# Mutating a nanobody against a LuxR family regulatory protein

The target was a LuxR family regulatory protein from the Terrabacteria group, or possibly one domain of it.

Target sequence: MTRTGADIRALPPGADASLDRLSPREREVAALVTLGLSDREISDRLVISRRTAESHVAHILAKLGFTSRVQVAAHMTRCLEGLPKR

Starting nanobody, numbered sequentially rather than by an antibody scheme: QVQLVESGGGLAKPGGSLRLSCVATGTIGSIDLAGWYRQAPGKDRELVAEIYSDGSIDYADSVKGRFTISRDDAKNAVYLQMSDLKSEDTAVYYCNIIVENRNSPGRRFNQYWGQGTRVTVSS

This is the structural model for those sequences.
């Protein structure tokens, strides 16, 4: 829905196949994880329950094959920094 | 050990309809997220639609208004009603579920995939 300057909307189509497996809401949550927000901070930012924020993070971990938020942040940072020329 | 059994694929003409079904069997926790993905020849698997345990739904832009996802938790089933089919919808469709494993410390989730069901839309 809402895009920010740091969101993943700038990635070209097919730039990283793993992002095609995430829903728009999951990509938004992944971006907030990359910014270092806690589940509580994510829940406050998106106006959702903490339990729902936790579920989004868990779904992202499962879909990307990761076990930690640090792995998500590192992966997302690489996707954003790896954009072709711009 | 969860097994996903997909059905409902096949051949359709443009403008036609198909209904995909996916039933999860075996020892399963509660389905937290269920969805359908598709993979066209030469392309990566992409999200088509998914439905959360709270009933919220996400669709890929290319299928909005034409496809409807639903779930039946009593049957551990997920459905995709496809209408107004187009040649671009030709792909292998995969069911995906994410299950919360309540036996684990903390909130742990397991992901399962079906074997795929082929949908071909040709004029």
């Amino acid at each position: 829905m809402t895009r920010t300057g740091a969101d993943i909307r700038a990635l070209p189509p097919g730039a990283d196949a793993s992002l095609d497996r995430l829903s728009p809401r999951e990509r938004e949550v992944a971006a907030l994880v990359t910014l270092g927000l806690s589940d509580r901070e994510i829940s406050d930012r998106l106006v959702i329950s903490r339990r729902t924020a936790e579920s989004h993070v868990a779904h992202i971990l499962a879909k990307l094959g990761f076990t930690s938020r640090v792995q998500v942040a590192a992966h997302m940072t690489r996707c954003l920094e790896g954009l072709p020329k711009r | 050990q969860v097994q996903l059994v997909e059905s409902g694929g096949g051949l359709a003409k443009p403008g036609g309809s198909l209904r995909l079904s996916c039933v999860a069997t075996g020892t399963i926790g509660s389905i937290d997220l269920a969805g359908w993905y598709r993979q066209a020849p030469g392309k990566d698997r992409e999200l088509v639609a998914e439905i959360y345990s709270d009933g919220s739904i996400d669709y890929a832009d290319s299928v909005k208004g034409r496809f409807t996802i639903s779930r039946d938790d009593a049957k551990n089933a997920v459905y995709l009603q496809m209408s107004d089919l187009k040649s671009e919808d030709t792909a292998v469709y995969y069911c995906n579920i994410i299950v919360e494993n309540r036996n684990s410390p903390g909130r742990r989730f397991n992901q399962y995939w079906g074997q795929g069901t082929r949908v071909t839309v040709s004029s």

Every structure and binding outcome here came from prediction, and none from measurement.

1. In this model, mutating the binder's Leu33 to Ser and Gln111 to Lys appeared to leave it worse at binding. Leu33 had rested against target His59, while Gln111 had touched target Ala62 and hydrogen-bonded to its backbone. The mutant could not be placed reliably, and neither mutation was kept.

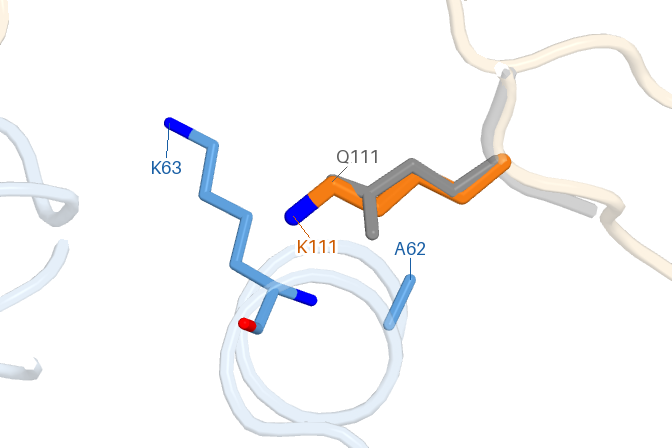
Gln111 to Lys, overlaid on the earlier pose near target Ala62 and Lys63, with the old side chain gray, the new orange and target residues blue. Here and below, any dashes link polar atoms that lie close in one sampled model; the text counts only contacts that most of the models share.

2. Changing Asp32 to Asn, Leu33 to Thr and Asp58 to Glu left a weaker predicted binder than the start. Asp32 and Leu33 had both met target His59, and Asp58 had hydrogen-bonded to target Ser23. No dependable pose emerged. Both mutants with a smaller, polar residue at 33 had now lost, hinting that leucine's nonpolar contact mattered.

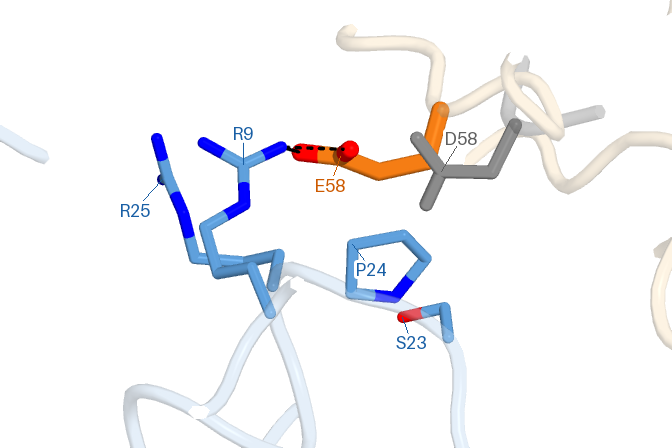
Asp58 to Glu, with target Ser23, Pro24 and Arg25.

3. With Asp58 to Glu and Ile98 to Phe installed, the nanobody was predicted to be a superior binder, and it became the best design so far. The longer Glu58 gave up the hydrogen bond to target Ser23 but lay along Ser23, Pro24 and Arg25. Phe98 added target Ala62 to its contacts with His59 and Lys63. Broader packing probably helped, though neither mutation could be credited alone.

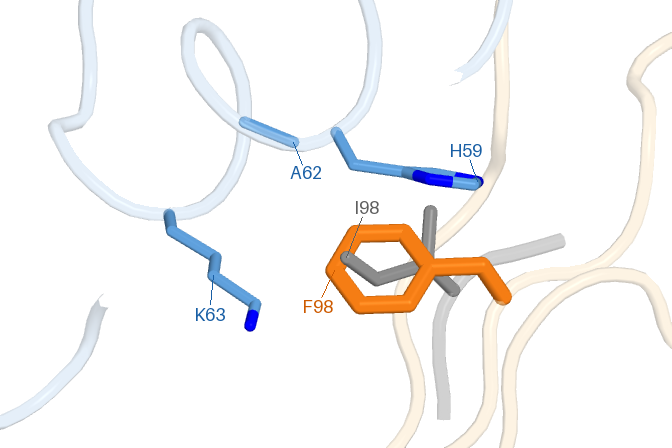
Ile98 to Phe, with target His59, Ala62 and Lys63.

4. With Asp32 to Gln, Asp54 to His and Ser56 to Asp, predicted engagement with the target faded sharply. Asp32 had hydrogen-bonded to target His59, Asp54 had grazed target Thr52, and Ser56 had lacked a steady partner. The mutant's placement was too uncertain to reveal a cause.

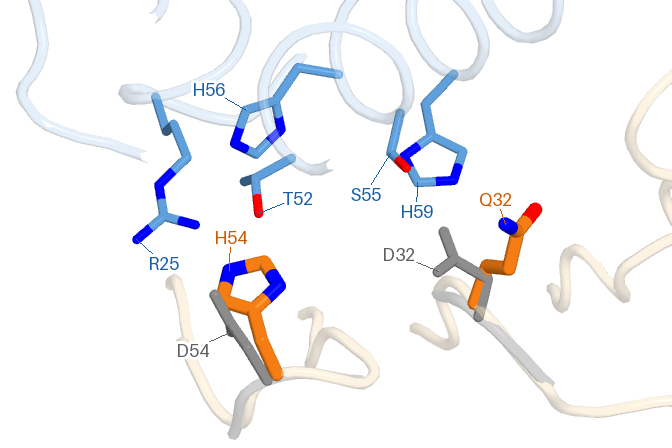
Asp32 to Gln and Asp54 to His, overlaid on the earlier pose near target Thr52 and His59.

5. The Tyr52 to Leu mutant performed far worse in the prediction than the best design so far. The tyrosine ring had lain against target His56. Without it no reliable pose was found, suggesting that this particular design depended on the ring.

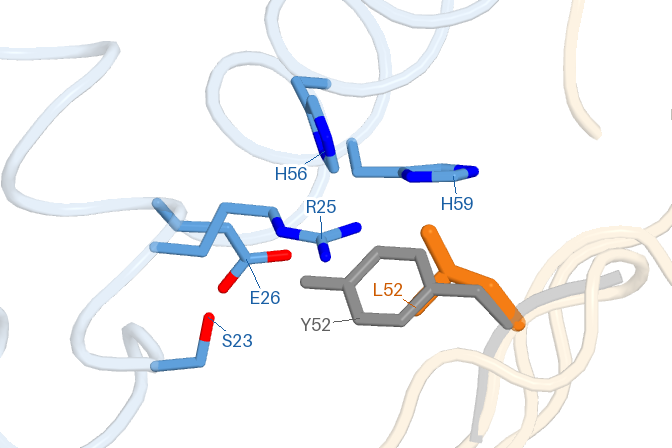
Tyr52 to Leu, overlaid on the earlier pose near target Glu26, His56 and His59.

6. In this model, Asp32 to Ser appeared to make binding worse. Aspartate had hydrogen-bonded to target His59, and a shorter, neutral side chain may have held it less well here, although the mutant's pose was uncertain.

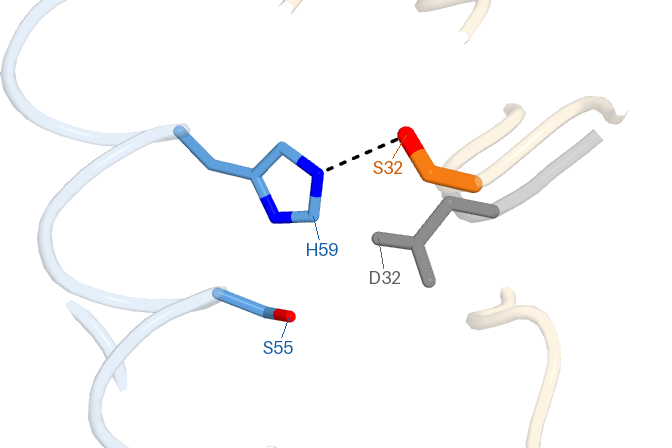
Asp32 to Ser, with target Ser55 and His59.

7. Combining Asp32 to Ser with Tyr52 to Leu left a weaker predicted binder. The nanobody sat differently: Ser32 met target Val70 instead of His59, and Leu52 met target Gln71 instead of His56. Disturbing both histidine contacts may have loosened the original arrangement. Mutant 3 remained the best design so far.

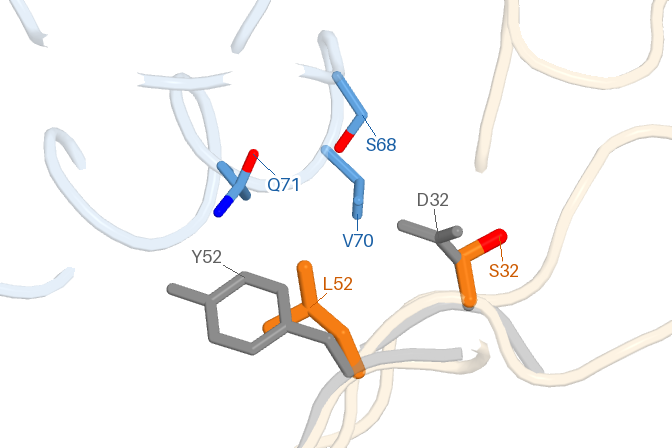
Tyr52 to Leu and Asp32 to Ser near target Val70 and Gln71, with the old binder overlaid on the new pose.

8. With Asp32 to Lys, Ser56 to Gly and Arg107 to Lys installed, the nanobody was predicted to be far inferior. Arg107 had lain against target Arg51 and Glu54 and hydrogen-bonded to Ser55. Lysine lacks arginine's broad guanidinium group, and at position 32 it reversed the charge beside target His59. Either could have hurt, but no trustworthy pose showed how.

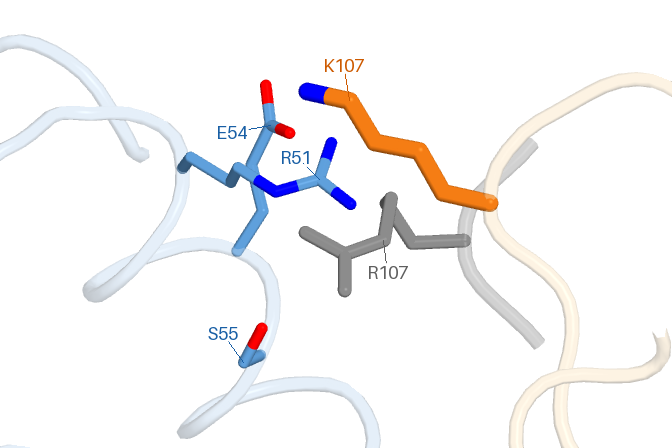
Arg107 to Lys, overlaid on the earlier pose near target Arg51, Glu54 and Ser55.

9. After Phe98 to Ile and Phe109 to Tyr, modelled engagement faded. Phe98 had covered target His59, Ala62 and Lys63, and Phe109 target Ser55, Ala58 and His59. The mutant had no clear placement, but removing one ring and adding a hydroxyl to the other plausibly spoiled packing along this helix.

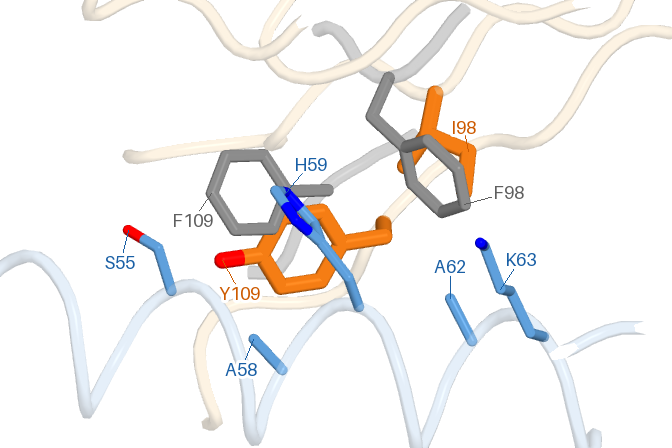
Phe109 to Tyr and Phe98 to Ile, with target Ala58, His59 and Ala62.

10. The Glu100 to Trp mutant was computed to perform far worse than the best design so far. Glu100 had formed a salt bridge with target Arg51, which a bulky, neutral indole cannot replace. That loss may explain why no convincing pose remained.

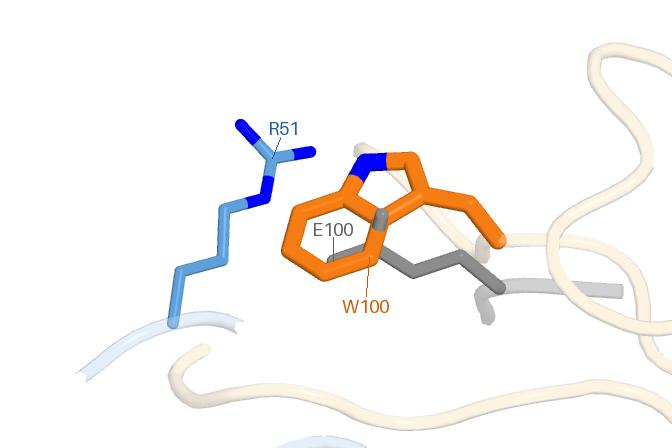
Glu100 to Trp, with target Arg51.

11. In this model, Asp32 to Ser, Ser53 to Asp and Pro105 to Ala together appeared to improve binding, and all were carried forward. Ser32 kept the hydrogen bond to target His59, Asp53 just reached target Arg51, and Ala105 made no steady contact. Binder Arg107 also regained a salt bridge to target Glu54 that mutant 3 had lost. Since Ser32 alone had been harmful, the gain presumably required Asp53, Ala105 or both.

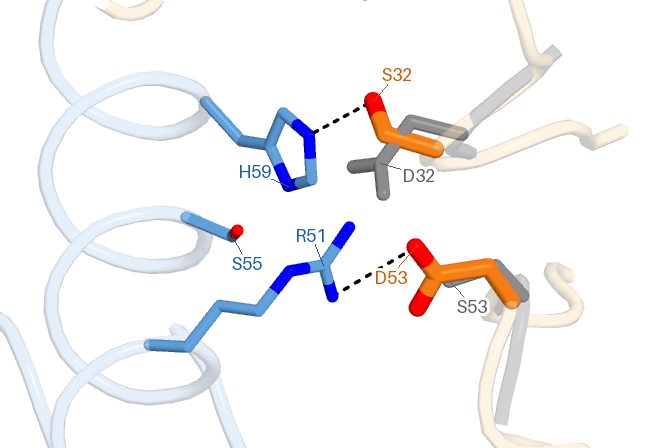
Asp32 to Ser and Ser53 to Asp, with target Arg51, Ser55 and His59.

12. Leu33 to Tyr with Arg107 to Asp left a much weaker predicted binder than mutant 11. Tyr33 hydrogen-bonded to target His59, but Asp107 lost the arginine's contacts with target Arg51, Glu54 and Ser55. The pose shifted, separating binder Tyr37 from target Arg21. A short acid probably suited the neighborhood of Glu54 poorly, though the larger Tyr33 may also have contributed.

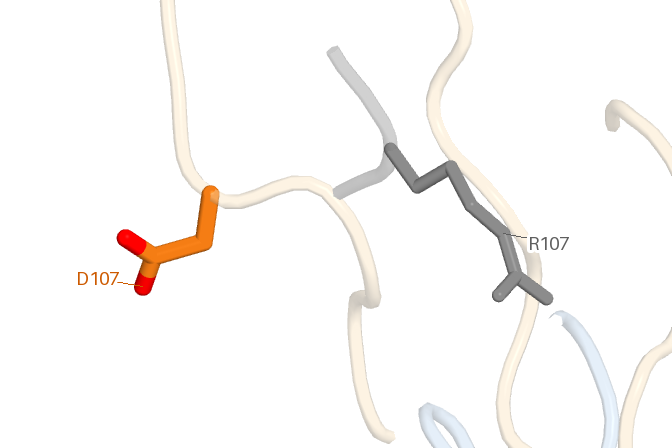
Arg107 to Asp, with the old binder overlaid on the new pose and no target residue close enough to draw.

13. With Tyr52 to Gly, Glu58 to Lys and Phe109 to Leu installed, the binder was expected to prove far inferior. Tyr52 had by now hydrogen-bonded to target Ser23 and Glu26 and touched His56 and His59, contacts that glycine has no side chain to make. Lys58 put a positive charge where glutamate had paired with target Arg25, and Leu109 removed a ring from the target helix. The pose was unresolved, as was each mutation's share.

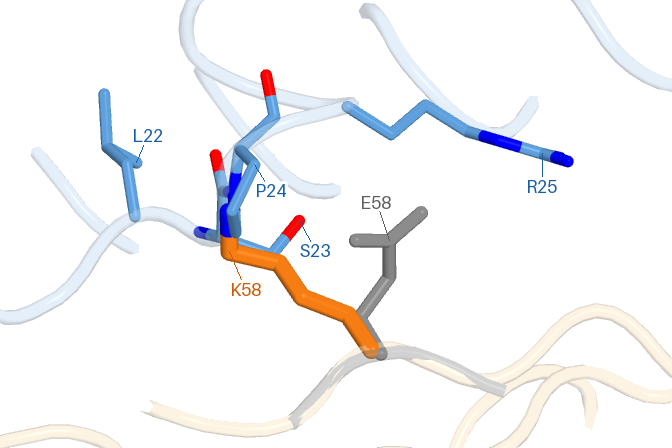
Glu58 to Lys, overlaid on the earlier pose near target Ser23, Pro24 and Arg25.

14. The Phe98 to Tyr mutant's predicted engagement fell steeply. The ring still met target His59, Ala62 and Lys63, but binder Asp44 lost target Ala17, and binder Glu58 lost its salt bridge to target Arg25. The local contacts did not explain so large a drop, though burying an unpaired hydroxyl may have been costly.

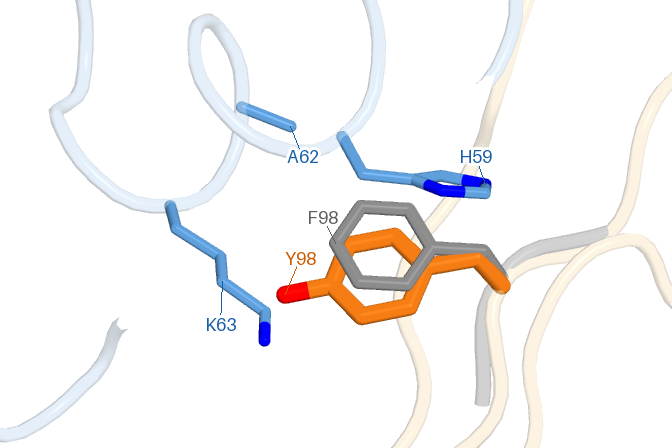
Phe98 to Tyr, with target His59, Ala62 and Lys63.

15. Tyr52 to Leu, now made in mutant 11, performed better in the prediction than the best design so far and was kept. Leucine retained only the contact with target His56. Binder Glu58 exchanged its salt bridge with target Arg25 for a backbone hydrogen bond, and binder Arg102 no longer sat near the like-charged target Arg51. These adjustments may have helped. Mutant 7 differed only in lacking Asp53 and Ala105, so leucine's benefit apparently depended on one or both.

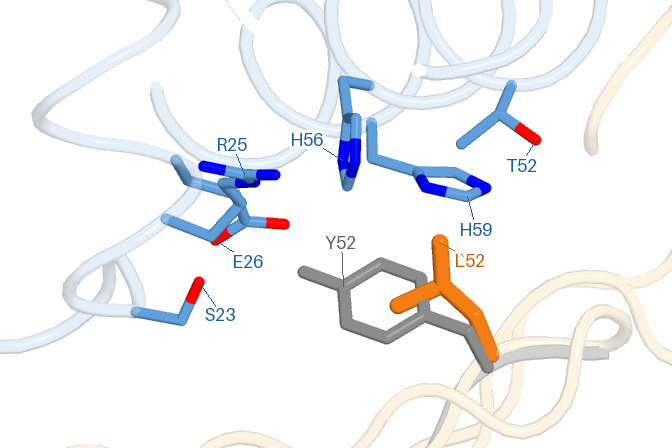
Tyr52 to Leu, with target Ser23, Glu26, His56 and His59.

16. In this model, Asp54 to Glu, Glu100 to Asp and Phe109 to Pro appeared to leave binding worse than in mutant 15. Glu54 merely brushed target Thr52, to which Asp54 had hydrogen-bonded. The shorter Asp100 lost the salt bridge to target Arg51, and Pro109 kept target Ala58 but lost His59. Conserving charge had not preserved either acid's interaction, suggesting that length mattered too.

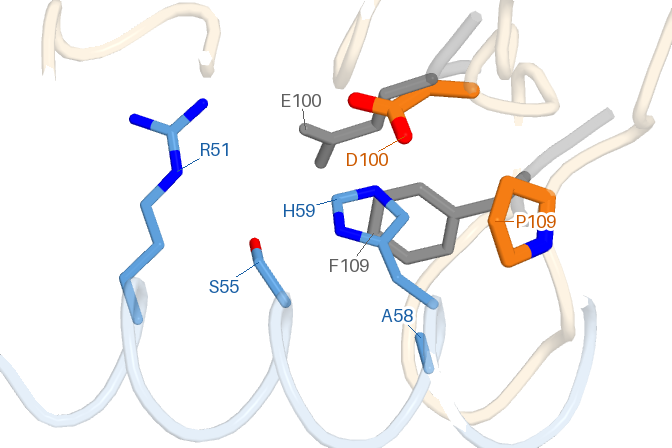
Phe109 to Pro and Glu100 to Asp, with target Arg51, Ala58 and His59.

17. Asp53 to Ser, Glu58 to Asp and Phe98 to Leu left a much weaker predicted binder. Asp58 kept the glutamate's contacts and added a hydrogen bond to target Ser23, but Leu98 reached only target His59. Ser53 lost the salt bridge that Asp53 had by then formed with target Arg51, and binder Glu100 lost its own. These losses probably outweighed the new bond.

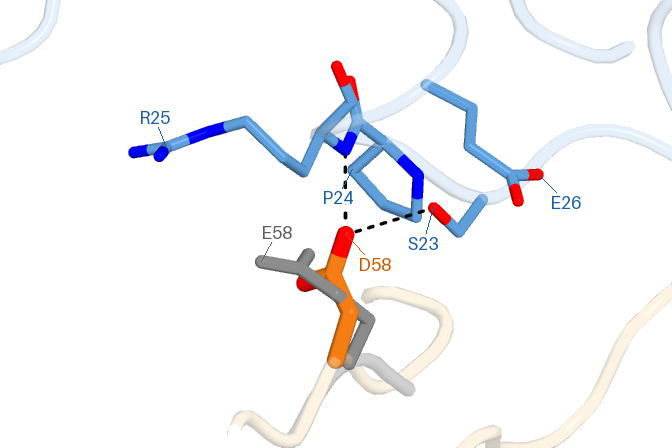
Glu58 to Asp, with target Ser23, Pro24, Arg25 and Glu26.

18. With Asp54 to Asn installed, the nanobody was predicted to be a far inferior binder. The hydrogen bond to target Thr52 disappeared and the pose changed. Because the two side chains are similar in size, the carboxylate itself was probably important.

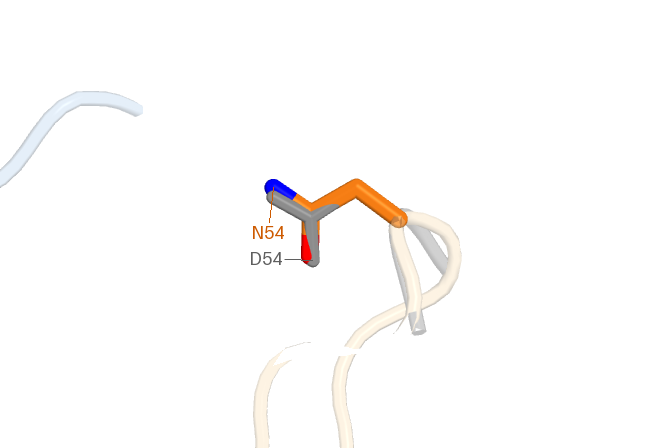
Asp54 to Asn, with the old binder overlaid on the new pose and no target residue near enough to show.

19. The Glu100 to Gln mutant's modelled engagement faded markedly. The salt bridge to target Arg51 vanished, and the binder adopted another pose. Glutamine keeps glutamate's length but not its charge, so this result, with the tryptophan and aspartate mutants, suggested a need for both.

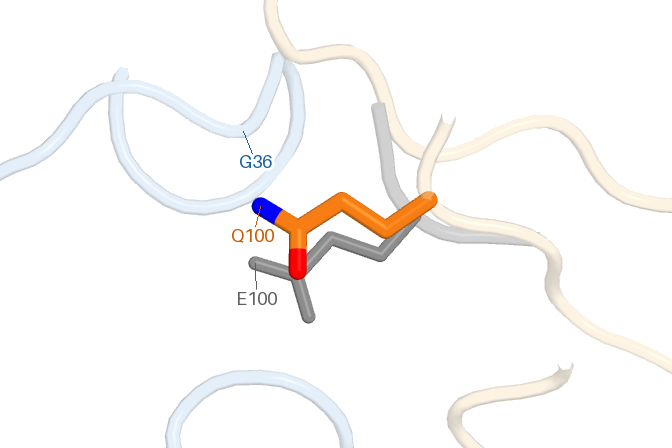
Glu100 to Gln near target Gly36, with the old binder overlaid on the new pose.

Mutant 15 was the best design overall, carrying Asp32 to Ser, Tyr52 to Leu, Ser53 to Asp, Asp58 to Glu, Ile98 to Phe and Pro105 to Ala. It was predicted to bind far better than the start, and its interface was modelled with moderate confidence.

Final sequence: QVQLVESGGGLAKPGGSLRLSCVATGTIGSISLAGWYRQAPGKDRELVAEILDDGSIEYADSVKGRFTISRDDAKNAVYLQMSDLKSEDTAVYYCNIFVENRNSAGRRFNQYWGQGTRVTVSS

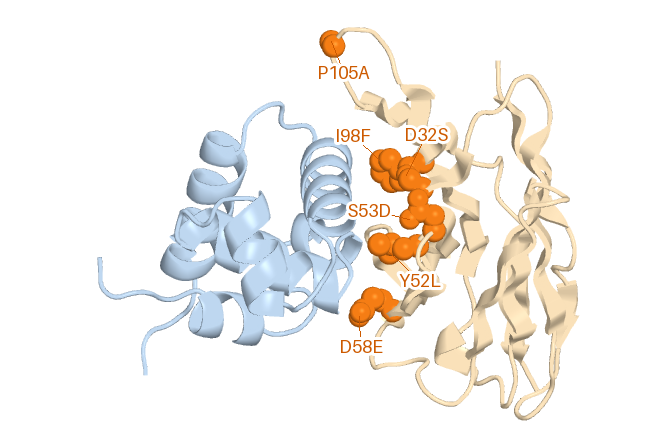
The final complex, with the target pale blue, the binder pale orange and side chains that differ from the start as orange spheres.

The predictions favored nonpolar binder side chains along the target helix bearing His56, His59 and Ala62: Leu33, Phe98, Phe109 and, once Asp53 and Ala105 were present, Leu52. Around these they favored polar partners, with Ser32 bonding to target His59, Asp53 and Glu100 pairing with target Arg51, Asp54 bonding to target Thr52, and Arg107 reaching target Glu54 and Ser55. Binder Glu58 lay along target Ser23 through Arg25. Binder Tyr37, Asp44, Leu47 and Glu50 completed the interface but were never varied.

The clearest things to avoid in the binder, by these predictions, were neutralizing Asp54 or Glu100 and adding a hydroxyl to Phe98. Shrinking Phe98 or replacing Leu33, Arg107 or Phe109 was also disfavored, though only tested alongside other mutations. Preferences at positions 32 and 52 appeared to depend on the surrounding sequence, so a mutation rejected in one design could still belong in a later one.